# Minibinder edits against ATP synthase subunit F

A methionine at the very start of the chain marks the binding site on ATP synthase subunit F from Bacillota, alongside hydrophobic strands and neighboring helices.

Target sequence: MKMYLISDNIDTQIGMRLVGIDGCVAHDSETITAEIKKAVNDPELGILIFTEKAAAMVKEYLNHLKITLHTPLIIEIPDRHGSRDIANSINNMVQESIGLKL

Starting 85-residue minibinder: SSRYKELAAIHFHAILKEDEPPEIAIKQAKQLIEFFKKLKEEARDDPEAQKLISIFIKGAEFILKKREAGEKVTLEAVARFLASQ

Computed backbone of the complex, before any changes:
Amino acid sequence: MKMYLISDNIDTQIGMRLVGIDGCVAHDSETITAEIKKAVNDPELGILIFTEKAAAMVKEYLNHLKITLHTPLIIEIPDRHGSRDIANSINNMVQESIGLKL
Amino acid sequence: SSRYKELAAIHFHAILKEDEPPEIAIKQAKQLIEFFKKLKEEARDDPEAQKLISIFIKGAEFILKKREAGEKVTLEAVARFLASQ
């Protein structure tokens, strides 16, 4: 089962790659839409991940897909500013989610 | 085993963001349960992963129950629930 990221920024794409999640960087709705169409036609894709900014550029289309598609699971992650160390951002998400110190 | 923790953290963080309509939020919790069940089957030769993914399934089921009841569920509440498993 595969996961794929569509990101509005390079830092998120690099950080997700460090945890084994493939992805692309896209800055406009046409590019994002093309990536979505490729992704939803991949029968091995289980989860499609967006940064919030990327999702916002295709909001109506994405909301339609969230309702109509059985697969993939479509989720959005926060766009994090200022971090030059995406690995630390991923570690913080892990600690926030499964650590007892949230 | 840390790969599964990182994956679960990403998914719980993502589906617990606010602003999704209730219908979509419930569907996402159901989809996450199915994802973890399939991940558990793929990890059938790894007993540590099996145990950990079973806890993640319980976390996703906790989210689903809260959302079906019309209740908000926070990342902190899920983290506490998972820690008690």

All structures and binding effects here are computed, not measured, and may be mistaken. Each candidate edits the template, the best binder so far, and edits carry forward only where stated.

## 1. H11N

H11N is predicted to be tolerated, with no clear gain. In binder helix 1, His11 rests on target Ile47 and Ile75. The smaller asparagine only grazes these and target Met3, and the binder shifts position.

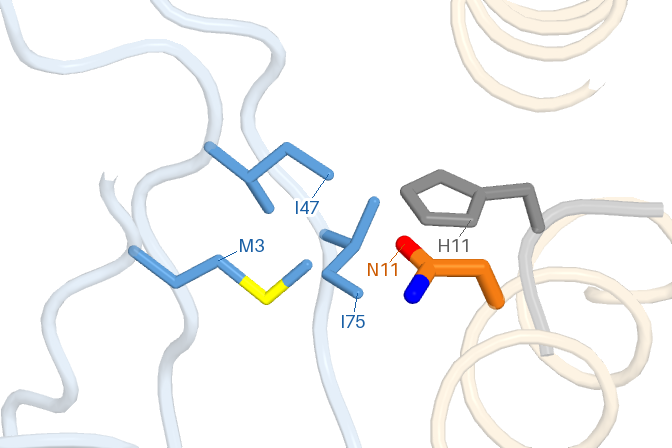
H11N, with the old side chain gray, the new one orange, and target Met3, Ile47 and Ile75 blue. Only one of the repeated predictions is pictured each time, with dashes for its possible hydrogen bonds; the text follows the consensus of the predictions, so the two can differ.

## 2. F35I

F35I is predicted to boost binding and enters the template. This helix 2 position keeps target Met1 and Ile47 and adds Leu73, suggesting that a branched aliphatic chain fits the hydrophobic patch better. Binder Lys27 gains packing against target Ile67, while binder His11 loses target Ile75 and binder Lys38 loses target Met1.

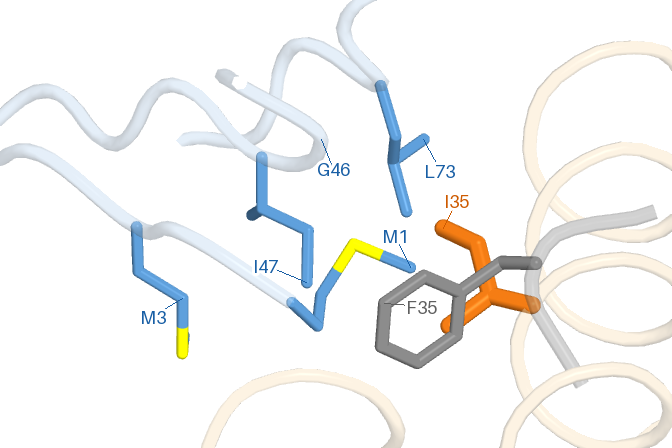
F35I beside target Met1, Ile47 and Leu73.

## 3. K27L

K27L is computed to be strongly unfavorable. From helix 2, Lys27 hydrogen-bonds to the backbone of target Lys66, Ile67 and Leu69. Leucine has no side-chain donor, which probably explains why the binder can no longer be placed reliably.

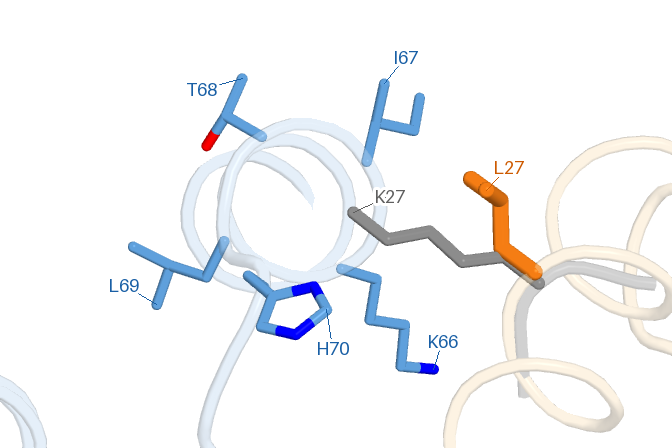
K27L beside target Lys66, Ile67 and Leu69.

## 4. E20D

The loop edit E20D is predicted to diminish binding. Both acids form a salt bridge with target Lys66, and aspartate even avoids the nearby like charge of target Glu76. The contacts do not explain the loss.

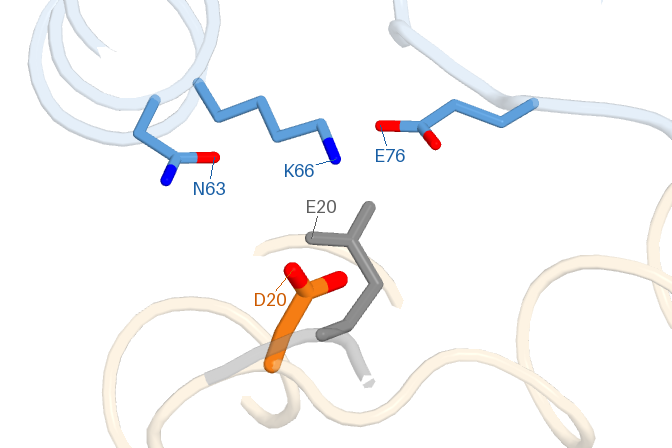
E20D near target Asn63, Lys66 and Glu76.

## 5. Q28V

Q28V is predicted to be very damaging. Gln28 in helix 2 lies against target Leu73 and hydrogen-bonds to the backbone of target Ile74. Short, nonpolar valine cannot supply that bond, a likely reason that no convincing complex emerges.

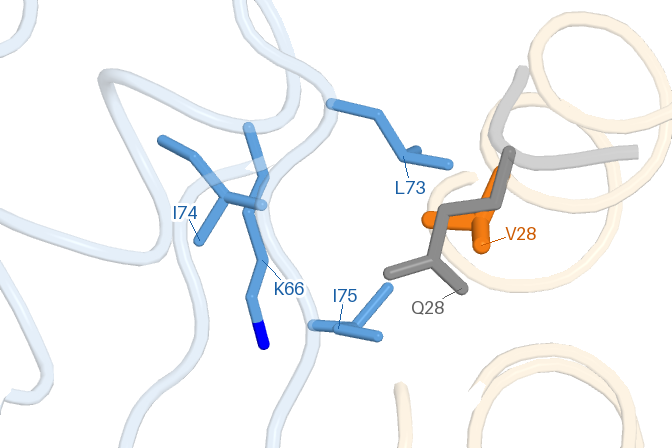
Q28V beside target Leu73 and Ile74.

## 6. I24W

For I24W, the computed effect is highly unfavorable. Ile24 in helix 2 nestles against target Asn63, Lys66 and Ile67. With tryptophan the binding arrangement becomes uncertain, perhaps because its rings are too bulky for this spot.

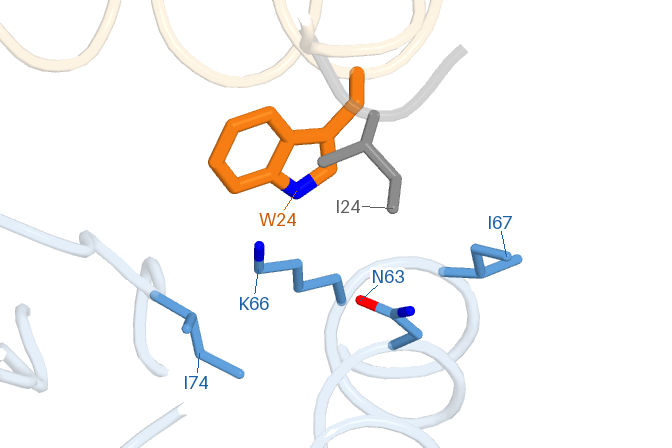
I24W among target Asn63, Lys66 and Ile67.

## 7. H13N

H13N is predicted to be damaging. His13 in helix 1 has no consistent partner in this template, whereas asparagine touches target Ile86. Binder Lys27 loses its packing against target Ile67, so the cost may be indirect.

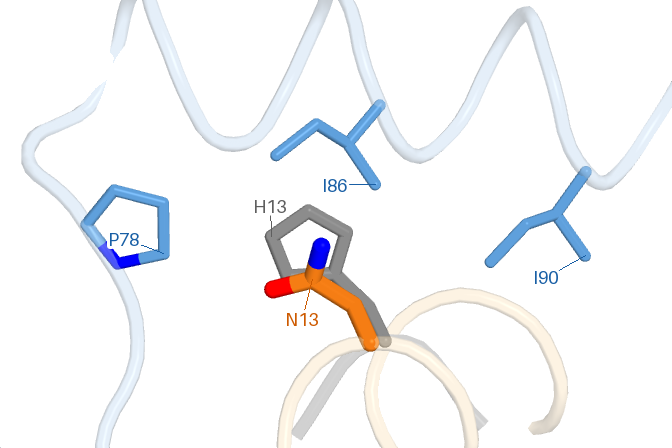
H13N near target Pro78, Ile86 and Ile90.

## 8. K17M/E23N/K51L

Together, K17M/E23N/K51L are predicted to diminish binding. In the template, Lys17 (helix 1) leans on target Glu76 near the like-charged target Lys59, Glu23 (helix 2) brushes target Ile67, and Lys51 (helix 3) makes no lasting contact. The candidate has no dependable placement, and no single edit can be blamed.

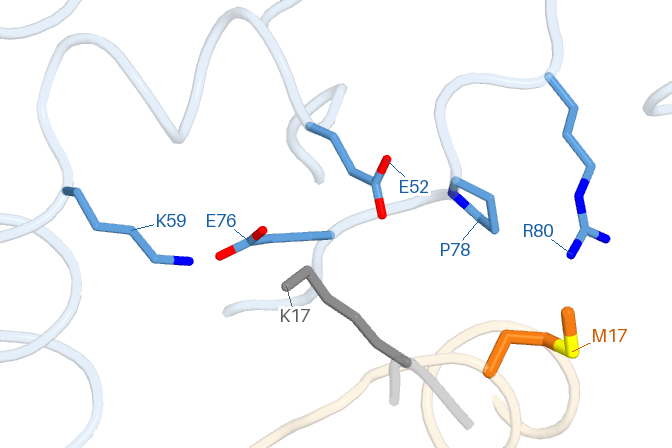
K17M near target Glu52, Lys59 and Glu76.

## 9. K17R

K17R is computed to be roughly neutral. Arginine keeps the packing against target Glu76 and forms salt bridges with it and target Glu52. The cost of taking these charges out of water may offset their pairing.

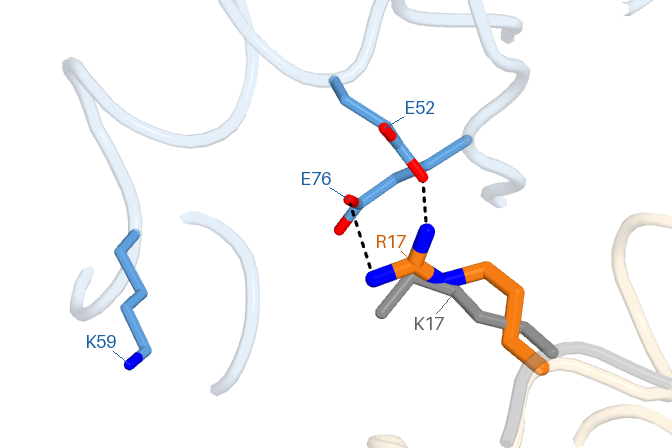
K17R beside target Glu52, Lys59 and Glu76.

## 10. L7M/A9V/I35R

L7M/A9V/I35R is predicted to be severely damaging. Beforehand, binder Leu7 meets target Met3, binder Ala9 skims target Ile90, and binder Ile35 covers target Met1, Ile47 and Leu73. Afterward, no trustworthy complex is modelled. Arginine's charge on a hydrophobic patch is a plausible cause, but its effect is not isolated.

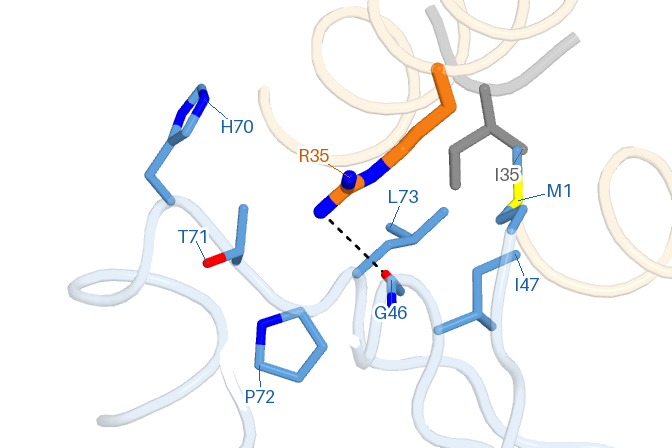
I35R beside target Met1, Ile47 and Leu73.

## 11. L7F

L7F is predicted to be advantageous and carries forward. The larger ring in helix 1 keeps target Met3 and reaches Ile47, probably burying more hydrophobic surface. Binder Lys38 regains target Met1, and binder Phe56 and Leu82 meet target Ile98.

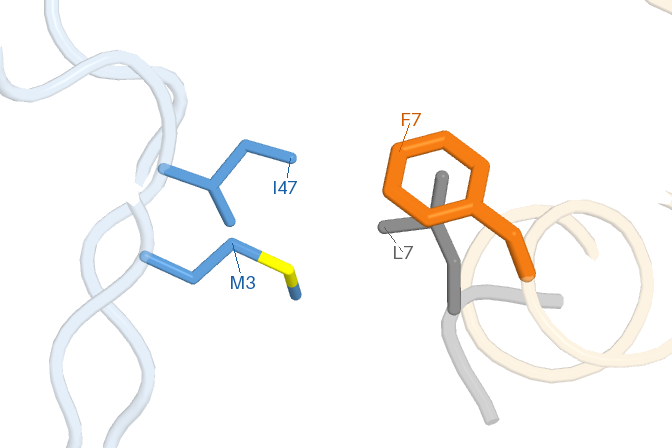
L7F beside target Met3 and Ile47.

## 12. E18Q

E18Q is predicted to diminish binding sharply. Neither side chain at this loop position holds a target contact. Binder Ile24 loses target Asn63 and binder Leu82 loses target Ile98, but these changes hardly explain so large an effect.

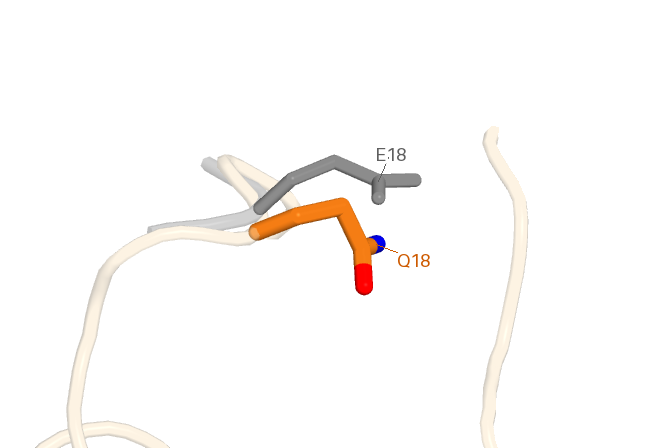
E18Q, with no target residue close enough to draw.

## 13. A79F

In helix 4, A79F is predicted to be tolerated, leaving the template unchanged. Alanine only skims target Glu96 and Ser97, while phenylalanine lies against target Ile90, Met93 and Val94. Binder Phe56 loses target Ile98, which may cancel the gain.

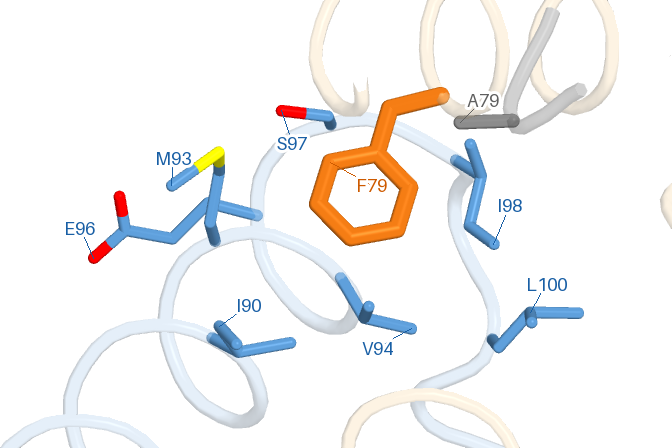
A79F near target Ile90, Met93 and Val94.

## 14. E18Q/I35F/A79F

The combination E18Q/I35F/A79F is computed to be strongly unfavorable. Binder Gln18 now reaches target Ile75, and binder Phe79 sits on target Glu96 and Ser97. Binder Phe35 keeps target Met1 and Ile47 but trades Leu73 for Met3 and Gly46.

Other contacts appear, including binder Leu32 on target Leu73, yet binder Phe7, Ile24 and Lys27 lose packing on target Ile47, Asn63 and Ile67, respectively. Those losses may outweigh the gains, though the edits' shares cannot be separated.

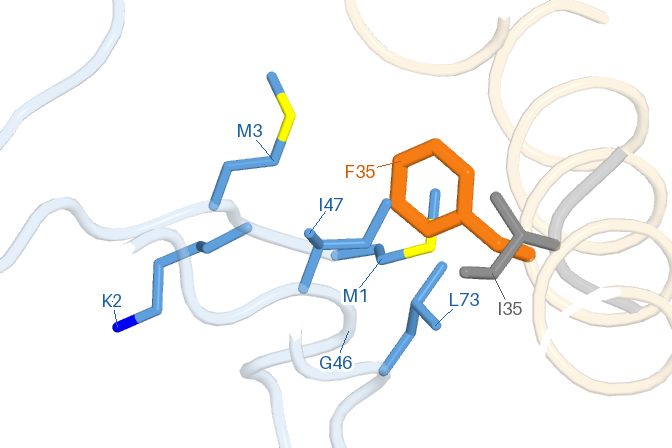
I35F among target Met1, Met3, Gly46, Ile47 and Leu73.

## 15. H11I/E18Q/F56Y

H11I/E18Q/F56Y is predicted to boost binding greatly, and all three edits join the template. Binder Ile11 keeps target Ile47 and adds Met3, plausibly suiting these nonpolar partners better than histidine does. Binder Gln18, unlike the unengaged glutamate, touches target Ile75 and hydrogen-bonds to the backbone of target Glu76. In helix 3, Tyr56 exchanges target Ile98 for packing and a hydrogen bond with target Ser97.

Among other adjustments, binder Phe7 moves from target Ile47 to Ile21, and binder Ile10 gains target Met16. No edit earns the credit alone, and the earlier results with E18Q suggest that its effect depends on its companions.

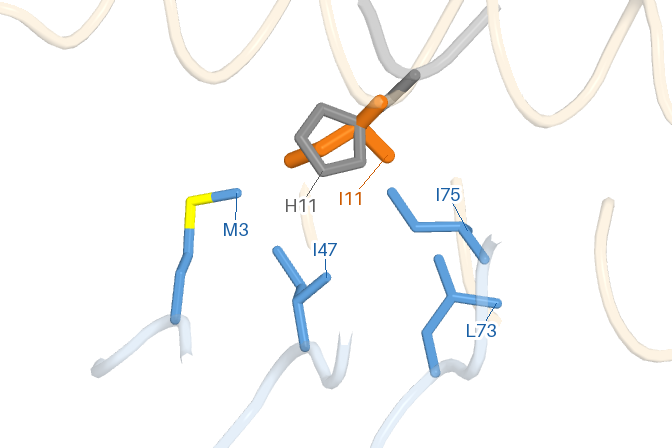
H11I among target Met3, Ile47, Leu73 and Ile75.

## 16. F7L

The reversal F7L is predicted to be tolerated, with little change, so the template keeps Phe7. Leucine retains target Met3 and Ile21 but gives up Gly20. The ring's earlier advantage may have faded because it no longer reaches target Ile47.

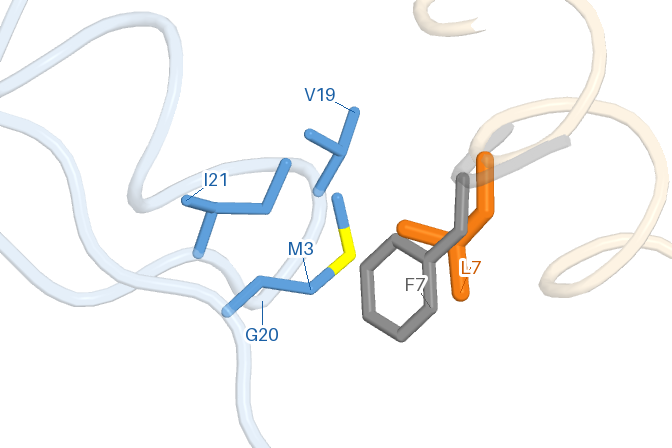
F7L beside target Met3, Gly20 and Ile21.

## Final design

Candidate 15 is the best overall, carrying L7F/H11I/E18Q/F35I/F56Y. It is predicted to bind far better than the starting design, through a confidently modelled interface.

Final sequence: SSRYKEFAAIIFHAILKQDEPPEIAIKQAKQLIEIFKKLKEEARDDPEAQKLISIYIKGAEFILKKREAGEKVTLEAVARFLASQ

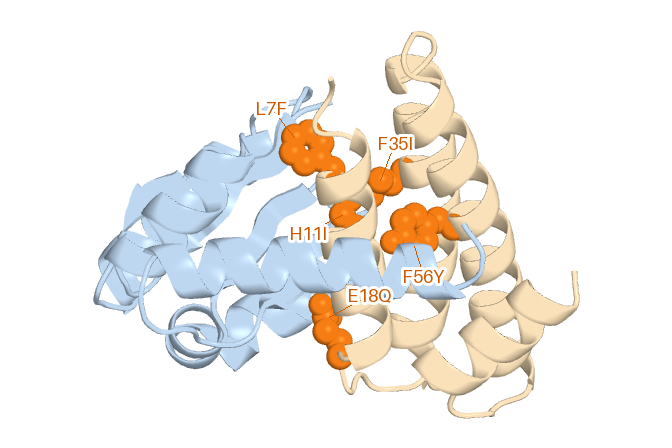
The final complex, with the target pale blue, the binder pale orange, and side chains that differ from the start as orange spheres.

## What this target wants

The predictions favor hydrophobic side chains over target Met1, Met3, Ile47 and Leu73: isoleucine at binder position 35 and, in the final context, phenylalanine or leucine at 7. Binder Ile11, Gln18 and Tyr56 are favored as a set, combining nonpolar packing with hydrogen bonds.

Beside that patch, they favor binder Lys27 and Gln28 for bonding to the target backbone, a compact Ile24, and Glu20 opposite target Lys66. They disfavor nonpolar replacements at binder positions 27 and 28, tryptophan at 24, aspartate at 20, asparagine at 13, E18Q alone, and possibly charge at 35. Extra contacts, such as those from binder Arg17 or Phe79, do not by themselves improve predicted binding.